The starting design was a 91-residue minibinder that lay against its target, a DUF4145 domain-containing protein from Sulfuricurvum sp. IAE1, with one helix and three strands.

Target sequence: MVPLKTEFLVHPKKSNFPSAPQEVPEMIARDYNEACLVFNDSPRASAALSRRCLQNLLSNVLPTDKTNIIDLIDIAIEGLPPYLAQDIDAIRNIGNFAAHPNKNLETDEILDVEPNEAEWNLEVLQGLFDFYYVQKKRSEERRAKLNEKLEASGKPPMK

Starting binder sequence: SEREWNRNFNLLLSLLQEAAFGYPGLVVFPERIGGEKYIVFMVITERGAKQYVTRNLRDILRMLEELAEERINYEALNKVREVIREMEAAQ

Predicted starting complex, target first:
Amino acid sequence: MVPLKTEFLVHPKKSNFPSAPQEVPEMIARDYNEACLVFNDSPRASAALSRRCLQNLLSNVLPTDKTNIIDLIDIAIEGLPPYLAQDIDAIRNIGNFAAHPNKNLETDEILDVEPNEAEWNLEVLQGLFDFYYVQKKRSEERRAKLNEKLEASGKPPMK
Amino acid sequence: SEREWNRNFNLLLSLLQEAAFGYPGLVVFPERIGGEKYIVFMVITERGAKQYVTRNLRDILRMLEELAEERINYEALNKVREVIREMEAAQ
Repeated sequence: MVPLKTEFLVHPKKSNFPSAPQEVPEMIARDYNEACLVFNDSPRASAALSRRCLQNLLSNVLPTDKTNIIDLIDIAIEGLPPYLAQDIDAIRNIGNFAAHPNKNLETDEILDVEPNEAEWNLEVLQGLFDFYYVQKKRSEERRAKLNEKLEASGKPPMK
Repeated sequence: SEREWNRNFNLLLSLLQEAAFGYPGLVVFPERIGGEKYIVFMVITERGAKQYVTRNLRDILRMLEELAEERINYEALNKVREVIREMEAAQ
């Protein structure tokens, strides 16, 4: 009975989640920010955007040619602090990205996404942004300031 | 068959998501409404989000062709055309 449904019902309000930090590349940050905006209207849409965000993030920061999100997560766990590794491992096991097709192409199932699962995806991404982008930028800024002092004293820069 | 339909639906969904990858503000995902599986195209902007819900194969093609004016992956579009032809032939 509902073969076609065009709606202008979903209009994002100001998100209850923080925006992605400025250190995060725009294309990666956009998926996260949009996931935040649609969260209350469609947890499944939010999860699909969070999955794409995670895949792009890990592809950007990991030294690998792998593109499959499960492979990327397996690699990332080895280099993450334990609290982040536990979070991302749970995402893999719980299937929080149910808006993506199952590995079994013949399945009739569409896995549901609970609001708490979609919210958790956003929180995990926040932690990954801090680890991979924000802390790296802060370290670079501290080194630049110290090198400025070294140069002013006629000393060589740090390695 | 139901098995063949599900296989083609999931393949179509994967191709549509690949076609939308990197297109800012576009996300594609499945939804079950009244027992039937649908494809949802959601376009998100700073002013709001719009969604288009369909299981009609010609509407899916029309949607992609209209979006192609900007930045759609034409290789992915051709693969979607092939899958849709197979699904129509199986009906």

The binder's first helix ran along the target loop from L105 to D108. Its first strand set V27 and F29 against the target helix bearing R44, A45, A48 and L49, while its third strand lay beside the target's N-terminal strand. All structures and effects on binding described here were computed, and none was measured in a laboratory. Each round made swaps in the best binder so far, called the baseline.

Round one swapped Y to R at position 38, I to T at 44 and A to V at 49. In the second strand, Y38 had rested on target V2 and P3, and I44 on E34 and V38; A49, in the third, had grazed target H11. When these swaps were introduced, predicted binding declined. No reliable pose emerged, so lost nonpolar contact was only a possible cause.

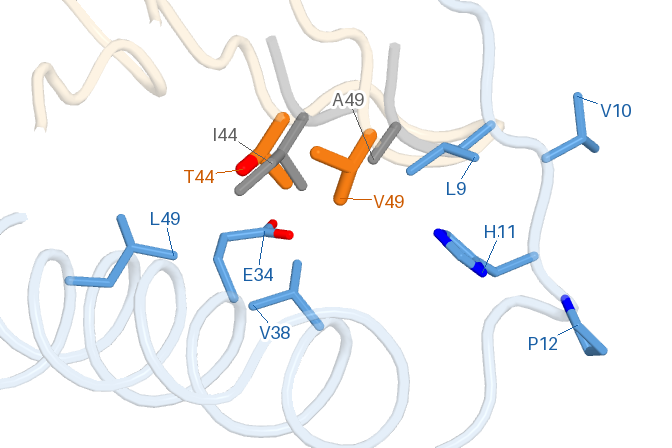
A to V at 49 and I to T at 44 near target H11, E34 and V38, with old side chains gray, new ones orange and target residues blue. These views use one predicted model apiece and draw its polar contacts as dashes; the discussion ignores those that don't recur across predictions.

Round two swapped R to L at position 7, F to V at 21 and G to L at 25. In the first helix, R7 had met target L105, and F21 target R52 and N56; the loop residue G25 had brushed target R30 and E34. Modelled with the target, the variant seemed a weaker binder. Its placement was uncertain, and no single swap could be blamed.

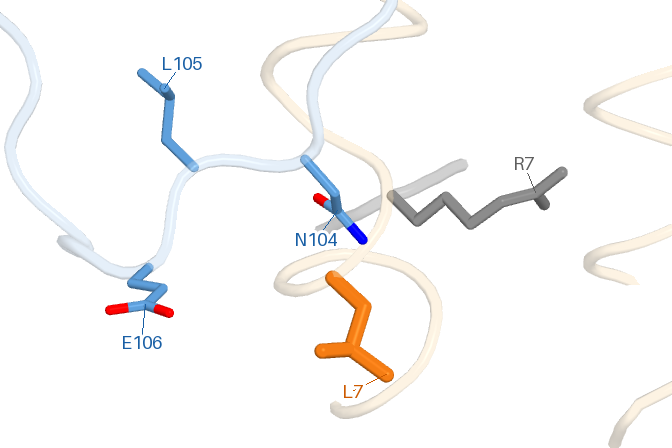
R to L at 7, with target N104, L105 and E106.

Round three swapped N to D at position 10 and K to P at 37. N10 had hydrogen-bonded to the backbone of target L105 and T107, and K37 had paired with target D108 and touched I110. The predicted verdict was an impaired binder. No dependable pose showed why, although aspartate lacks asparagine's hydrogen-bond donor and proline often disrupts strands.

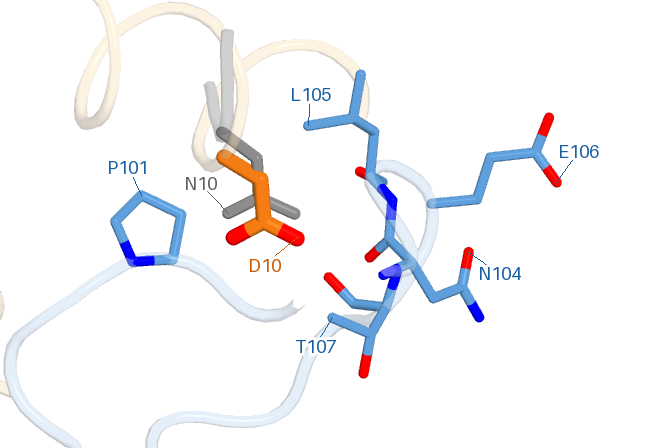
N to D at 10, laid onto the earlier pose beside target L105 and T107.

Round four swapped K to E at position 50, a third-strand site resting on target F8. The result was no appreciable shift in computed binding. Glutamate kept the contact, suggesting that charge mattered little there.

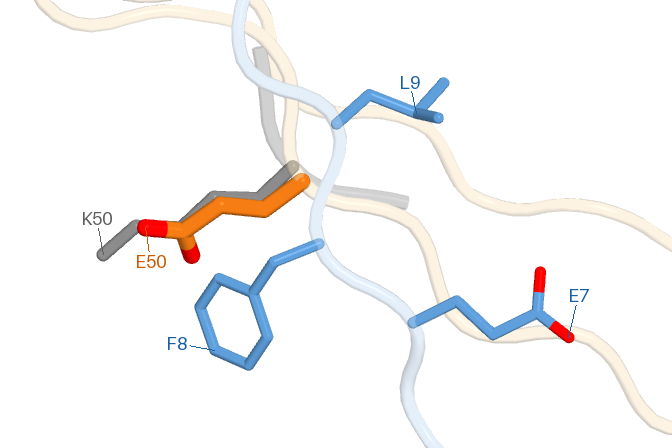
K to E at 50, with target E7, F8 and L9.

Round five swapped R to N at position 32, in the first strand. The arginine had held target D108 through a salt bridge and a hydrogen bond to its backbone. Carrying asparagine, the binder was predicted to bind worse than the baseline. The pose was unresolved, but the shorter side chain may have been unable to reach the target loop.

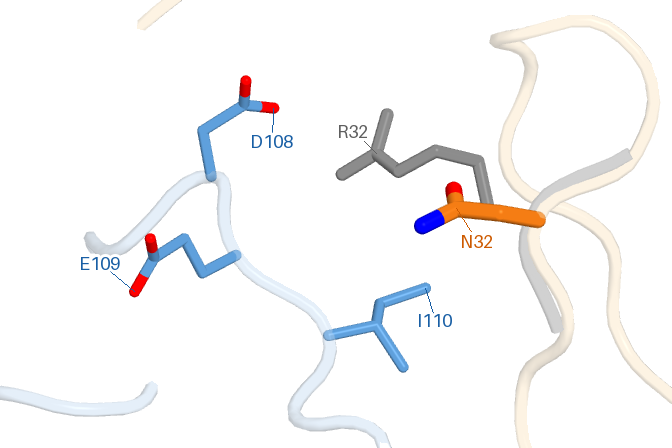
R to N at 32, with target D108, E109 and I110.

Round six swapped G to N at position 22, a loop site with no stable target contact. Once this swap was made, binding was expected to increase, and the variant became the baseline. Asparagine found no steady partner either, so contacts did not explain the gain.

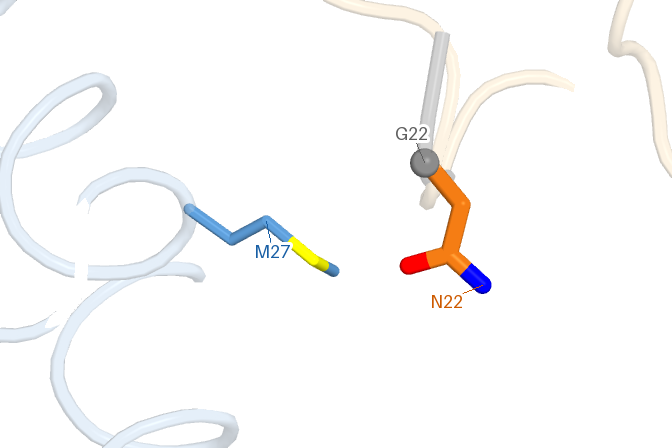
G to N at 22, with target M27.

Round seven swapped V to T at position 53, D to E at 59 and L to I at 64. V53, in the third strand, had skimmed target P3, L4 and K5; the other two, in the second helix, had no lasting contact. With these swaps, predicted binding improved, and all three were kept. Binder T53 made a backbone-to-backbone hydrogen bond with target K5, and E59 reached target P3, while I64 stayed unengaged. A closer fit to the target's N-terminus probably helped, though no swap was tested alone.

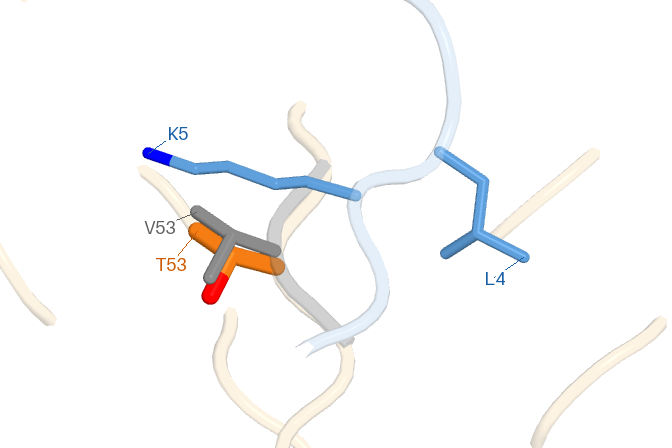
V to T at 53, with target L4 and K5.

Round eight swapped N to H at position 6, R to L at 32 and G to A at 48. N6 had lain along target E106 to D108, bonding to the E106 backbone; R32 had held target D108, and G48 had grazed target L9. The modelled variant appeared a far weaker binder. Although binder A48 met target E7, H6 lost the hydrogen bond, L32 only brushed target I110, and both salt bridges to D108 vanished. Losing so much polar contact with one loop was the likely cause.

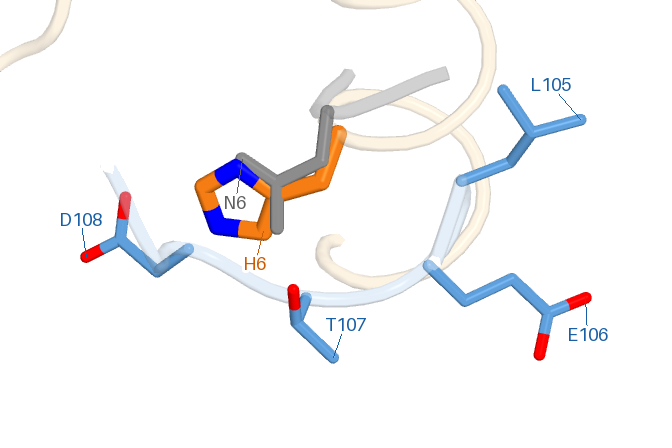
N to H at 6, with target L105 through D108.

Round nine swapped Y to Q at position 23, a loop residue in faint contact with target R52. The computed verdict was an improved binder, which became the baseline. Glutamine touched R52 just as lightly, and target D108 lost its hydrogen bond from binder R32 and its salt bridge with K37. The contacts left this gain unexplained.

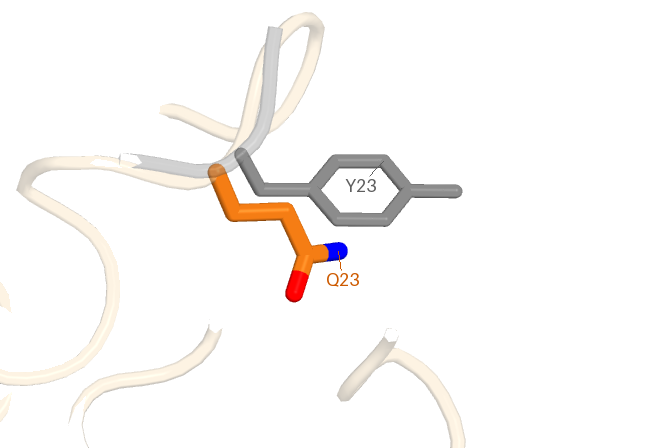
Y to Q at 23, with no target residue near enough to draw.

Round ten swapped A to D at position 20 and A to F at 49. The backbone of A20 had bonded to target R52, and A49 had skimmed target E7 and F8. These swaps brought a large decline in predicted binding. The pose shifted: F49 met target V38 and D41, D20 had no steady contact, and binder F21 let go of target R52 and Q55. Either the added bulk or the new charge may have displaced the binder.

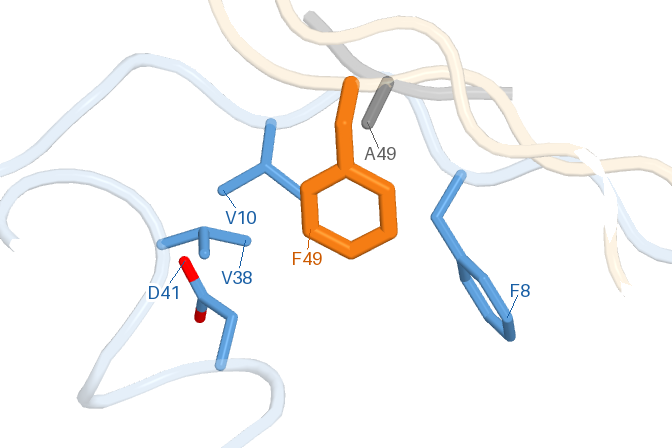
A to F at 49, with target F8, V10, V38 and D41.

Round eleven swapped Q to E at position 17 and E to L at 59. Q17, in the first helix, had lacked a steady partner, and E59 had rested on target P3. Carrying both swaps, the binder was predicted to bind better and became the baseline. E17 hydrogen-bonded to target H100, and L59 settled against target L4. An acceptor for histidine and a nonpolar partner for leucine were both plausible contributors.

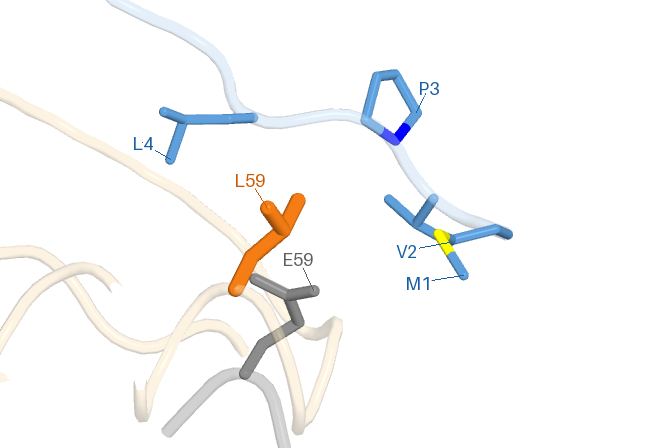
E to L at 59, with target M1 through L4.

Round twelve swapped R to Q at position 32, where arginine again had both its bonds to target D108. With glutamine in place, binding was expected to stay about level, and the baseline was retained. Q32 bonded to the backbone of target I110, while binder N10 gained a bond to D108. Given the earlier asparagine and leucine variants, reach and hydrogen bonding seemed to matter more here than charge.

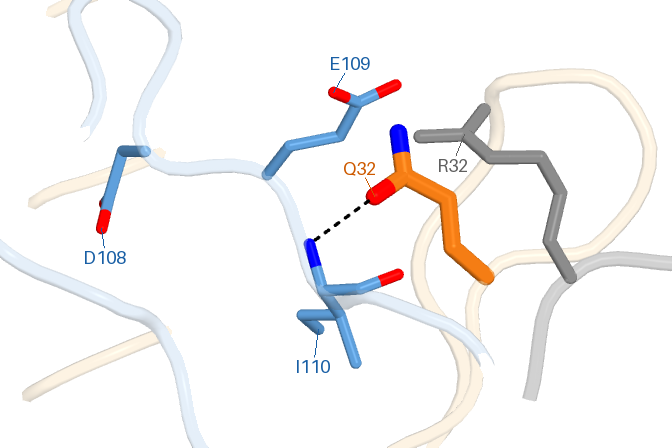
R to Q at 32, with target D108, E109 and I110.

Round thirteen swapped F to N at position 29 and R to W at 55. F29 had covered target R44 and A45, and the loop residue R55 had grazed target V2. When the pair was introduced, predicted binding fell sharply. W55 leaned on V2, but N29 kept only R44, and binder V27 slid from target A48 to A45. Loss of aromatic cover over this helix was a likely cause, though the tryptophan could not be excluded.

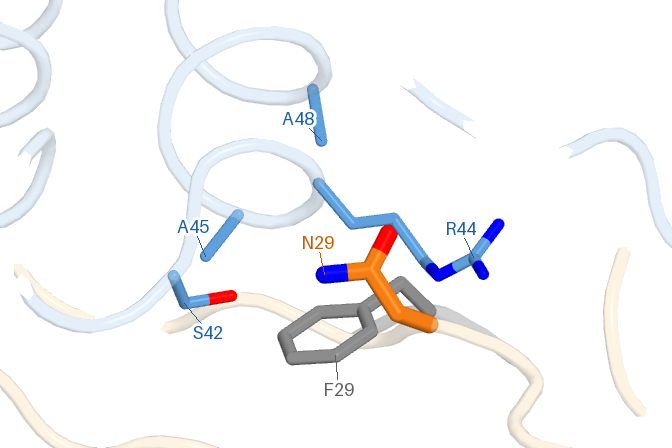
F to N at 29, with target R44, A45 and A48.

Round fourteen swapped E to V at position 31, a first-strand residue then only lightly touching target R44 and I110. In the modelled complex, the variant seemed a much weaker binder. Valine lay against R44, while binder N6 rearranged its contacts with target E106 and T107. Glutamate had formed a salt bridge with R44 in the starting design, so its charge may still have helped, but its faint contacts hardly explained so large a loss.

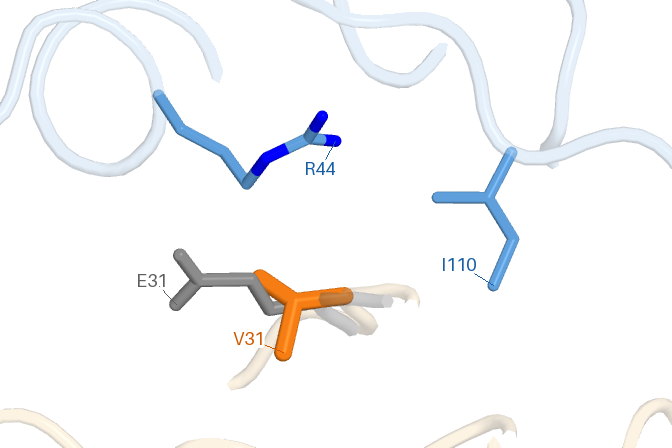
E to V at 31, with target R44 and I110.

Round fifteen swapped R to L at position 7, E to Q at 17 and G to L at 25. R7 and G25 had bonded through their backbones to target L105 and E34, respectively, and E17 had bonded to target H100. The predicted verdict was a severely impaired binder. The pose moved and those bonds disappeared. As in round two, leucines at 7 and 25 accompanied a decline, perhaps because the loop needed glycine's flexibility, though neither was isolated.

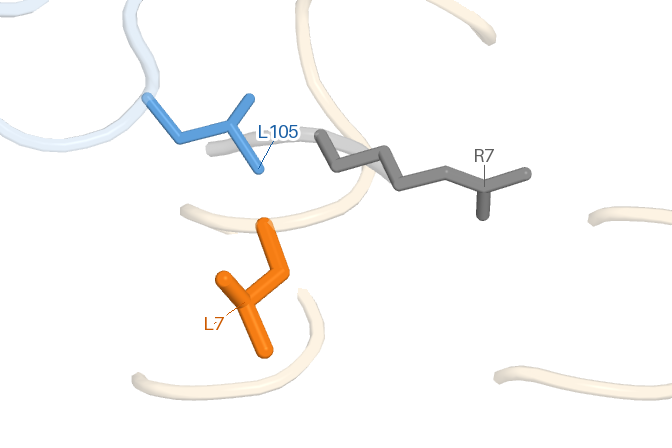
R to L at 7 beside target L105, with the old binder laid onto the new pose.

Round sixteen swapped V to T at position 27 and K to P at 37. V27 had nestled against target A48 and L49, and K37 had again bridged to target D108 while touching I110. The swaps produced a steep decline in computed binding. T27 kept only L49, and P37 only I110. A hydroxyl on a nonpolar patch may have been costly, as may the proline shared with round three.

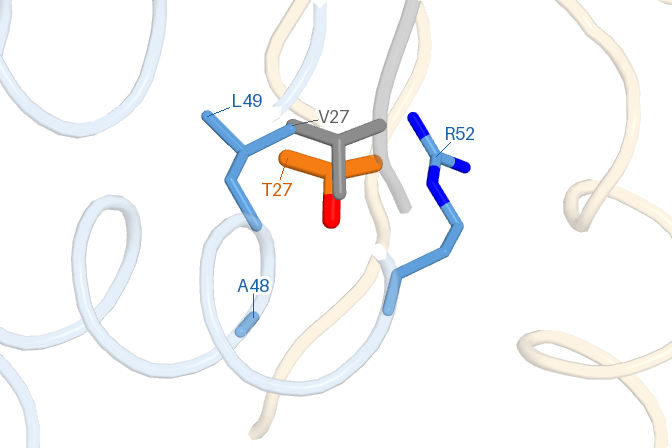
V to T at 27, with target A48, L49 and R52.

The best design overall came from round eleven and was predicted to bind far better than the start. It carried N22, T53, I64, Q23, E17 and L59.

Final binder sequence: SEREWNRNFNLLLSLLEEAAFNQPGLVVFPERIGGEKYIVFMVITERGAKQYTTRNLRLILRMIEELAEERINYEALNKVREVIREMEAAQ

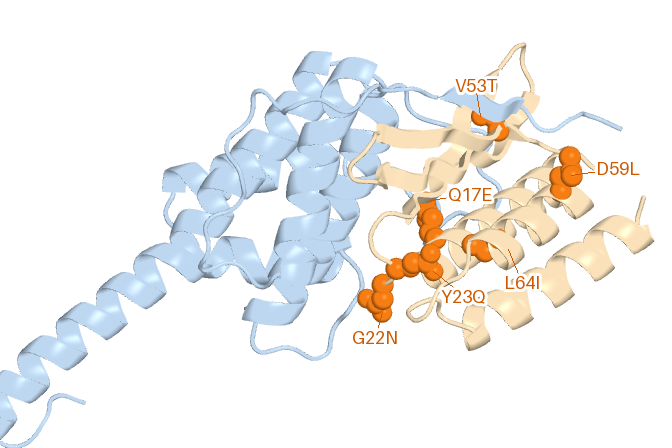
The final complex, with the target pale blue, the binder pale orange and side chains that differ from the start as orange spheres.

The predictions favored a binder that met the target's H100 to I110 loop with polar groups: amides at positions 6 and 10, glutamate at 17, a long hydrogen-bond donor at 32 and lysine at 37. Against the target helix from R44 to N56, they favored nonpolar binder residues F21, V27 and F29, with glutamate retained at 31. At the target's N-terminus, they favored backbone pairing through binder A49, Q51 and T53, with L59 against target L4. They disfavored asparagine at 32 and valine at 31, each tested alone. On the less certain evidence of combined swaps, they also argued against proline at 37, bulk at 25 or 49, aspartate at 20, and polar side chains at 27 or 29.